The target is GalE protein from Bradyrhizobium; the sequence shown may be only one domain of it.

Target sequence: MALVWITGARGFLGRHVAARFAAGGWDIAGIGLGGAADVDIATLPLAKVSGRAAWIEKIIDNEAIKELLKLVGPPDVVFHAAGSGAIGASLADPYRDFRLSVDSTALLLDTLRRSAPEAVFVLPSSAAVYGSAAPGPIAEDASLAPVSPYGAHKLCAEWLCRSASHSFGLKTAVIRYFSLYGPGLQKQLLWDVAGKLSQASDEITLFGTGAETRDMLYVEDAAELGFIAAQHATSQCLIVNGGTGVASSVESIASELARALGVDCRIRFNGNSRVGDPNHLQASATRSRSLGFEHRWSLRDGLAAYAAWWRTGNKGANIK

Starting binder, a 63-residue minibinder and the first template: MTEEEIEKKFDKVIEDFLKNGDIDGLFRFIWYLYDNYPEYDDESIGKIMYRLFNAILEVLKKR

This is the structural model for those sequences.
Amino acid sequence: MALVWITGARGFLGRHVAARFAAGGWDIAGIGLGGAADVDIATLPLAKVSGRAAWIEKIIDNEAIKELLKLVGPPDVVFHAAGSGAIGASLADPYRDFRLSVDSTALLLDTLRRSAPEAVFVLPSSAAVYGSAAPGPIAEDASLAPVSPYGAHKLCAEWLCRSASHSFGLKTAVIRYFSLYGPGLQKQLLWDVAGKLSQASDEITLFGTGAETRDMLYVEDAAELGFIAAQHATSQCLIVNGGTGVASSVESIASELARALGVDCRIRFNGNSRVGDPNHLQASATRSRSLGFEHRWSLRDGLAAYAAWWRTGNKGANIK
Amino acid sequence: MTEEEIEKKFDKVIEDFLKNGDIDGLFRFIWYLYDNYPEYDDESIGKIMYRLFNAILEVLKKR
Repeated sequence: MALVWITGARGFLGRHVAARFAAGGWDIAGIGLGGAADVDIATLPLAKVSGRAAWIEKIIDNEAIKELLKLVGPPDVVFHAAGSGAIGASLADPYRDFRLSVDSTALLLDTLRRSAPEAVFVLPSSAAVYGSAAPGPIAEDASLAPVSPYGAHKLCAEWLCRSASHSFGLKTAVIRYFSLYGPGLQKQLLWDVAGKLSQASDEITLFGTGAETRDMLYVEDAAELGFIAAQHATSQCLIVNGGTGVASSVESIASELARALGVDCRIRFNGNSRVGDPNHLQASATRSRSLGFEHRWSLRDGLAAYAAWWRTGNKGANIK
Repeated sequence: MTEEEIEKKFDKVIEDFLKNGDIDGLFRFIWYLYDNYPEYDDESIGKIMYRLFNAILEVLKKR
């Protein structure tokens, strides 16, 4: 049975990736903080250990990786979902963000070249590596100009993957995810808008003009692309955008979410940009499509699913 | 390897990048650290990488 190591498997992206690999017939082993949620991983085909789930609740360091190797053996794939996912946190503590993102990547790559040189390494990177971009689809060969420690550290992690491929022949894939969303996401645009709508009587105000655009990728589609990228990783370091290729205005996203929540509320925009927010993000999806990826979730269906989850009162304590 | 030897190699890596744009030398140094210090604390190697990457990123900002 093929074995995937998923770092951060309890996190938003990681658990959907775990579910996708399980559906593909893979055994799962995990490492990361936050503990294994009994419900989330109890239904997965975990790699065999001495009567325990194959999960190590530790930060990713040399001792934790050695322990995992000993418990379950070398992986066929590593999906490295652990790390900081927040621009704000990276500004507050850049060194911690570096450790969570770059340091952990280097350590895992070093482990693979020594102990599992035929394994595939998949890095969830970010559109933040592109920095500010003009309207229109961003191709993977676009200029890279990150403007936050988060974006800079993702770029450093990408460089490590490319170097490991060129120096040691490791098969690596880098996925530059755009705007991930879905049930369980308790931050960013949708969370802020849903919260404001729930407290409003007839009107809310959002930052910006509403004309800003986002490429919104539903989390199950993100996991599907993660699985596909693992199958297409090469010793030349595959780089692929993780987006739909469809740009939606912030105004239309907010209006559709209000409709999905059943809230009749006027949405206004104050004309002020948030620091560090790009005006437009849209993936070129040409490369991901050439790998056989097609997103299955429309924005309408994805927002309906998010609204249904939000409405159940799952405010971070109850994950269905 | 001694702390002095590590610092000399660090300085050389930065110098070569500044002169030649040799970013590949940076990664060879990172893998060299793992090759020659397999029992090093992960945090120790991480601190060296943090210094190295920040130096490179600062240069690239200036273009």

Everything here about structure or binding is computed, drawn from a model's view of the interface, and none of it has been measured.

The first trial is Y50V. Y50 sits on the binder's helix 3, where its ring lies against Y95 and F98 of the target. Our model estimates that Y50V greatly diminishes binding, so the template is unchanged. The variant has no pose reliable enough to read contacts from. A likely reason is that valine, small and without a ring, can't fill the space tyrosine occupies between two aromatic target residues.

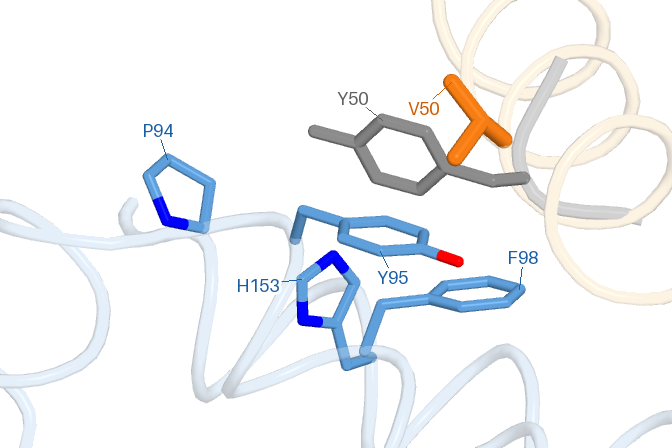
Y50V, with the old side chain gray, the new one orange and target residues P94, Y95, F98 and H153 blue; the variant is laid onto the earlier design's pose. In every panel, a dashed line is a polar contact in that particular model; the discussion ignores those that don't recur across predictions.

The second trial is K47R, also on helix 3. K47 only grazes the target's Y95. As a variant of the template, K47R is predicted to be a weaker binder of the target, and lysine stays. R47 does settle against Y95, but M49, two residues along, loses its contact with D103. The gain at one position may simply not pay for the loss at the other.

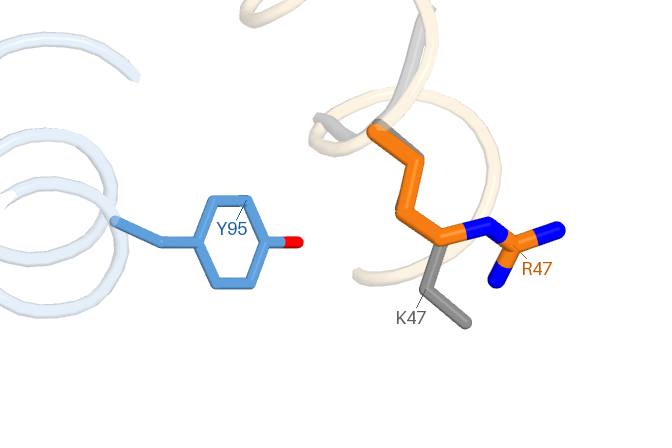
K47R beside target residue Y95.

The third trial makes four swaps together: F27L on helix 2, and E43Q, K47A and M49F on helix 3. F27 packs against W159, L160 and S163 of the target, and M49 against F98, D103 and A106, while E43 and K47 touch Y95 only lightly. Swapping in all four is predicted to leave the binder a far weaker one, and the template stands. No trustworthy pose comes back, so there are no new contacts to compare. The set trims side chains at 27 and 47, removes a charge at 43 and adds a bulky ring at 49, and nothing here separates their effects.

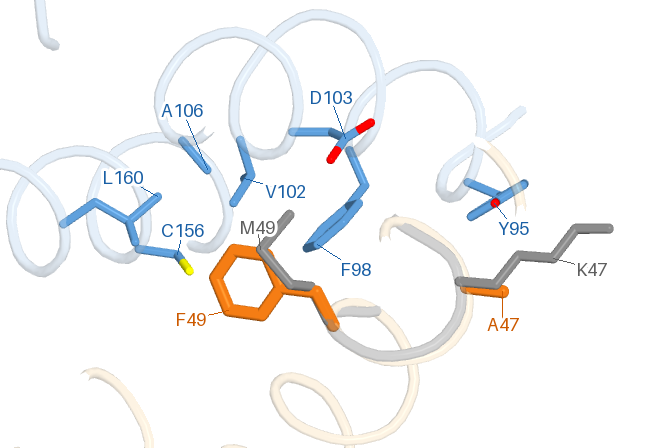
M49F and K47A, with target residues Y95, F98, V102, D103, A106, C156 and L160.

The fourth trial is E43K, which reverses the charge at a helix 3 position lying lightly against Y95. Our model estimates that E43K diminishes binding, and glutamate is kept. K43 finds no lasting contact with the target, and I23, over on helix 2, loses its packing on W159. The target's R99 is close by, so a positive side chain probably suits this spot less well than a negative one.

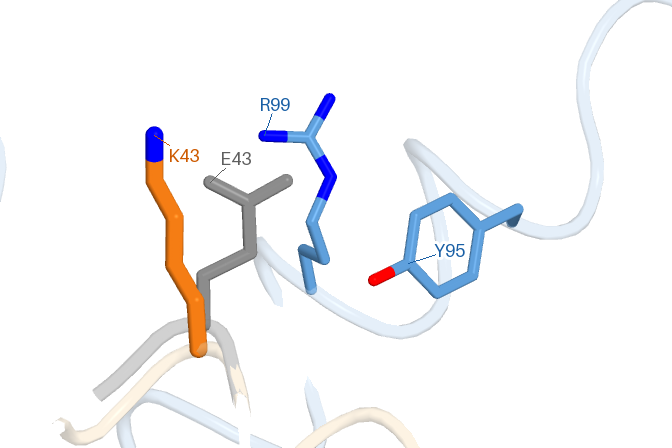
E43K near target residues Y95 and R99.

The fifth trial combines Y34R on helix 2 with E43D, F53L and I56L on helix 3. Y34 packs on A106, L107 and D110, and its backbone hydrogen-bonds to R114. F53 is buried among F98, V102, C156, W159 and L160, E43 lies lightly on Y95, and I56 just reaches W159. As a variant of the template, the combination is predicted to be a weaker binder, and none of it is carried forward. R34 keeps D110 and the backbone hydrogen bond, D43 sits loosely by Y95 and R99, and L56 now packs on W159. L53, however, holds only F98 and C156 and adds H153. Losing the large ring at 53 is a plausible cause, though the four swaps were never tested apart.

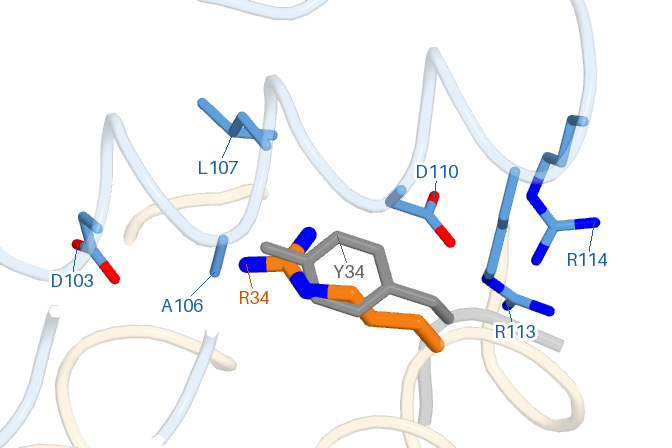
Y34R, with target residues D103, A106, L107, D110, R113 and R114.

The sixth trial is G46A, on the face of helix 3 that passes close to Y95, F98 and D103. Glycine has no side chain to offer them. Swapping in alanine is predicted to leave the binder a stronger binder of the target, and G46A joins the template. A46 packs on R99 and D103, while I23 loses its contact with W159. The added methyl group probably fills a small gap without crowding the target.

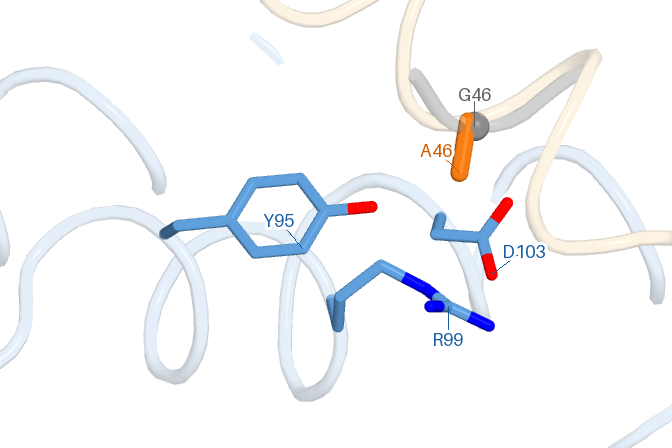
G46A beside target residues Y95, R99 and D103.

The seventh trial, built on the A46 template, brings together Y34E, E43Q, Y50F and L57A. Y34 still packs on A106, L107 and D110 with its backbone bonded to R114. E43 lies near Y95 and R99, Y50 covers P94, Y95 and F98, and L57 packs on A152, C156 and W159. Our model estimates that this set greatly diminishes binding, and the template stays as it was. Again the pose is too uncertain to read. L57A gives up greasy surface facing greasy residues, which may contribute, but no single swap can be blamed.

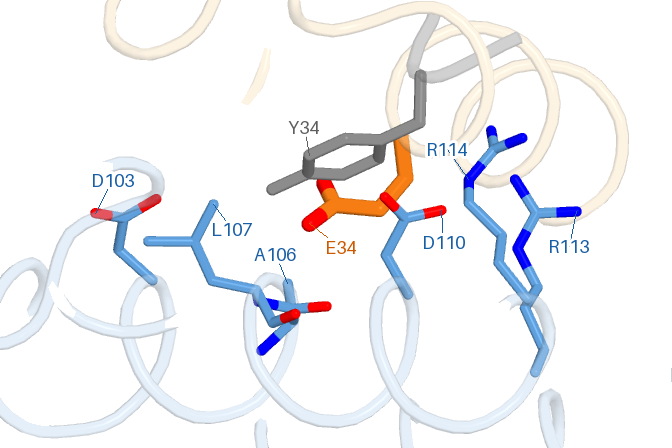
Y34E, laid onto the earlier design's pose, with target residues D103, A106, L107, D110, R113 and R114.

The eighth trial makes three swaps on helix 2, I23T, F27L and I30E, and returns position 46 to glycine with A46G. In the template I23 has no steady contact, F27 packs on W159 and S163, I30 on L160, and A46 on R99 and D103. As a variant of the template, this one is predicted to be a weaker binder, and all four swaps are dropped. T23 and L27 actually gain neighbors: T23 reaches W159, R162 and S163, L27 reaches A106, L109, L160, S163 and A164, and both backbones bond to S163. Meanwhile W31 loses L160, A164 and its hydrogen bond to S163, and G46 falls back to light touches. E30 now sits near D103, and two negative charges side by side are a likely part of the cost.

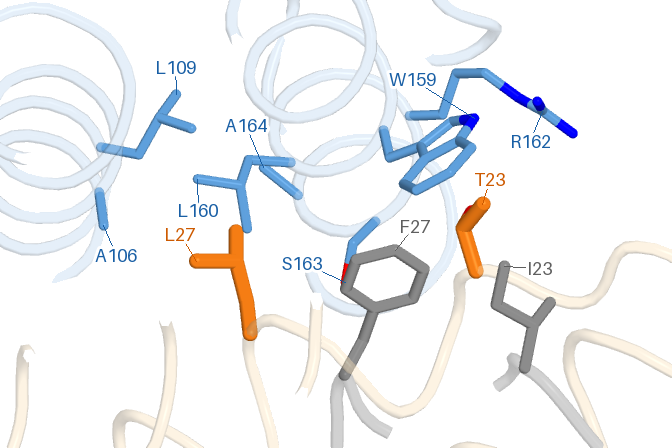
F27L and I23T, with target residues A106, L109, W159, L160, R162, S163 and A164.

The ninth trial combines F27L, Y34R, K47R and M49K. Before the change, F27 packs on W159 and S163, Y34 on A106, L107 and D110, K47 on Y95, and M49 on F98, D103 and A106. Swapping in the four is predicted to leave the binder a stronger binder of the target, and all of them enter the template. L27 and R47 keep the contacts of the residues they replace. R34 has no steady contact. K49 stays on F98 and forms a salt bridge with D103, the most obvious candidate for the gain, since lysine pairs its positive charge with an acid that methionine could only pack against. The credit still belongs to the set: K47R alone looked worse on the earlier template, and F27L and Y34R had both appeared in weaker combinations.

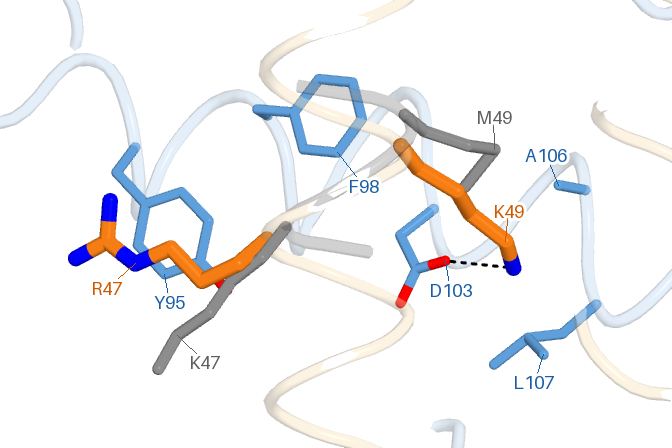
M49K and K47R, with target residues Y95, F98, D103, A106 and L107.

The tenth trial is D22S, in the loop just before helix 2. D22 has no steady contact with the target. Our model estimates that D22S greatly diminishes binding, and aspartate stays. S22 touches nothing either, but its neighbors shift: I23 moves onto R162 and S163, L27 loses W159, and W31 loses L160 and its hydrogen bond to S163. The direct contacts at 22 don't explain the drop; the change seems to act through how helix 2 sits.

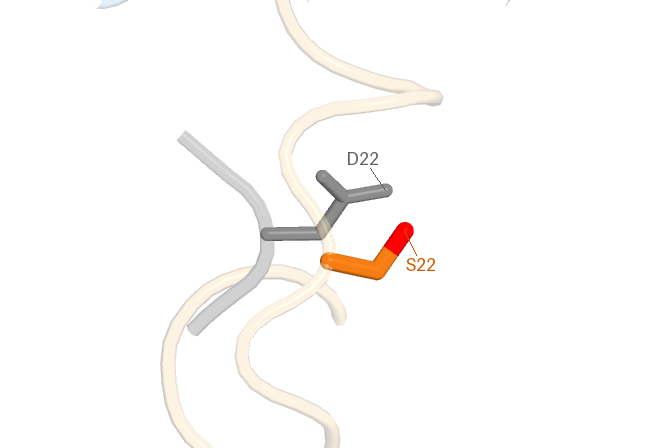
D22S, with the old binder laid onto the new pose; no target residue is close enough to be drawn.

The eleventh trial is L60Y, near the end of helix 3, where L60 packs on L155 and W159. As a variant of the template, L60Y is predicted to be an equally effective binder, so leucine is kept. Y60 holds both contacts, adds L144 and hydrogen-bonds to that residue's backbone. I56 and L57 also pick up W159, but I23 lets go of it. The gains and losses may roughly cancel.

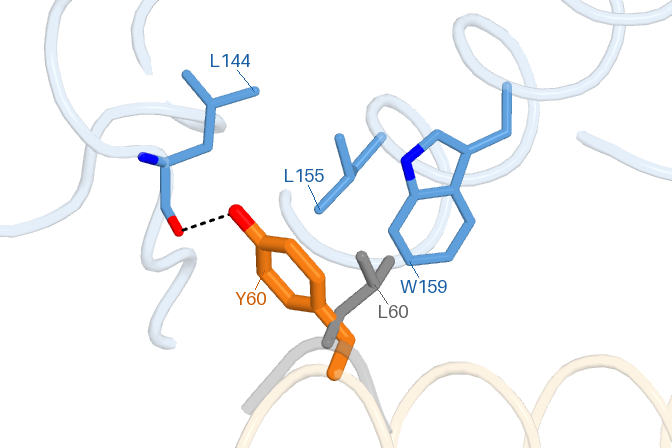
L60Y, with target residues L144, L155 and W159.

The twelfth trial is I23L, at the start of helix 2, where I23 packs on W159. Swapping in leucine is predicted to leave the binder a far weaker one, and isoleucine stays. L23 turns to R162 and S163, with a backbone hydrogen bond to S163. L27 gives up W159 for A164, and W31 loses L160 and its hydrogen bond to S163. The two side chains are equally greasy and equal in size, so the difference probably lies in their shape.

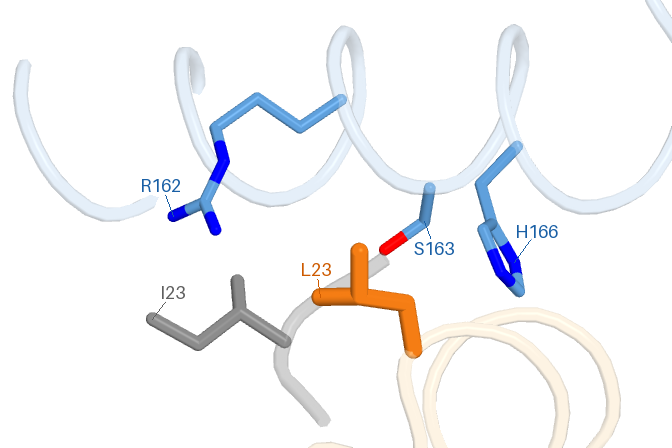
I23L, with the old binder laid onto the new pose and target residues R162, S163 and H166.

The thirteenth trial combines D35P, D42L, R47Q and L57E. D35 forms a salt bridge with R114, D42 skims N62, R47 packs on Y95, and L57 packs on A152 and C156. Our model estimates that the set greatly diminishes binding, and the template holds. The binder lands in a different pose: L42 meets W297 and D301, Q47 meets T312, E57 pairs with R10, and P35 touches nothing steadily. Proline fits poorly inside a helix, which may be one cause among several.

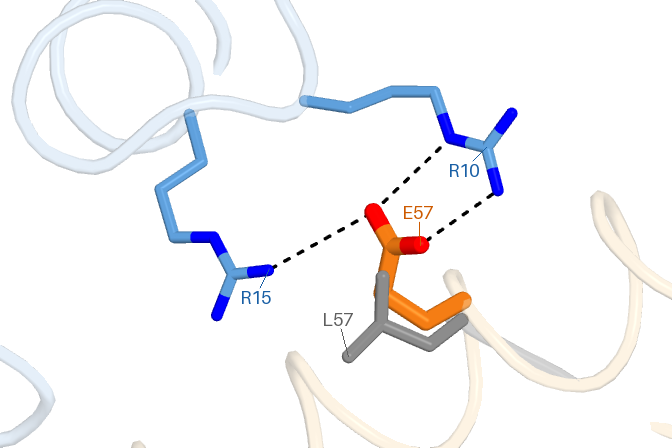
L57E, with the old binder laid onto the new pose and target residues R10 and R15.

The fourteenth trial combines D42N, A46S, R47K and K49T. D42 skims N62, A46 packs on R99, R47 on Y95, and K49 on F98 with its salt bridge to D103. As a variant of the template, this is predicted to be a far weaker binder, and nothing is carried forward. N42 and K47 keep the old contacts, and S46 even gains hydrogen bonds to Y95 and D103. T49 still packs on F98 but, being uncharged, loses the salt bridge, which is the likeliest loss to matter.

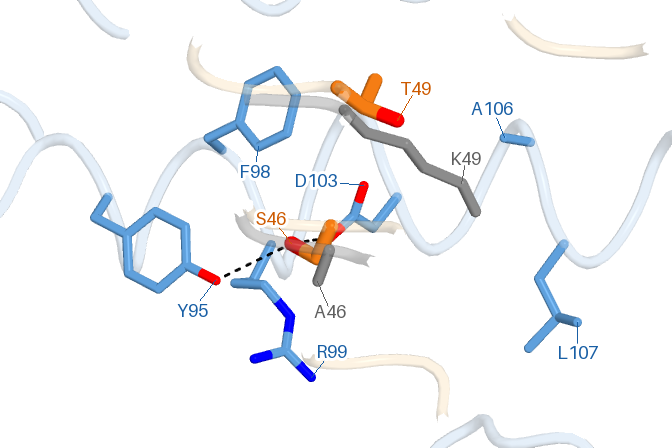
A46S and K49T, with target residues Y95, F98, R99, D103, A106 and L107.

The best design overall is therefore the one from the ninth trial, carrying F27L, Y34R, G46A, K47R and M49K: MTEEEIEKKFDKVIEDFLKNGDIDGLLRFIWYLRDNYPEYDDESIARIKYRLFNAILEVLKKR

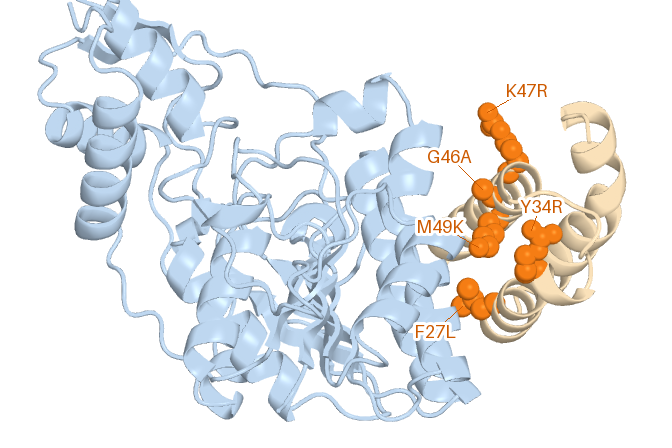
The whole final complex, with the target pale blue, the binder pale orange and the side chains that differ from the start shown as orange spheres.

It is predicted to bind far better than the starting design. For this target, the predictions favor a greasy core with charges placed around it. W31 and F53 sit deepest among the target's apolar residues; W31 was never varied, and F53L appears only in a weaker combination, so keep both large and aromatic. Position 50 wants a ring against Y95 and F98, and valine there is predicted to be costly. Position 23 favors isoleucine over leucine, 57 looks best greasy, and 60 accepts leucine or tyrosine.

Around that core, match the target's charges. Lysine at 49 can pair with D103, glutamate at 43 suits R99 better than lysine does, and aspartate at 35 faces R114. Avoid an acid at 30, close to D103. Alanine at 46 is favored over glycine. Positions 27, 34 and 47 are less settled, because their swaps look good only in company. Finally, leave D22 alone: it touches nothing, yet changing it is predicted to be costly.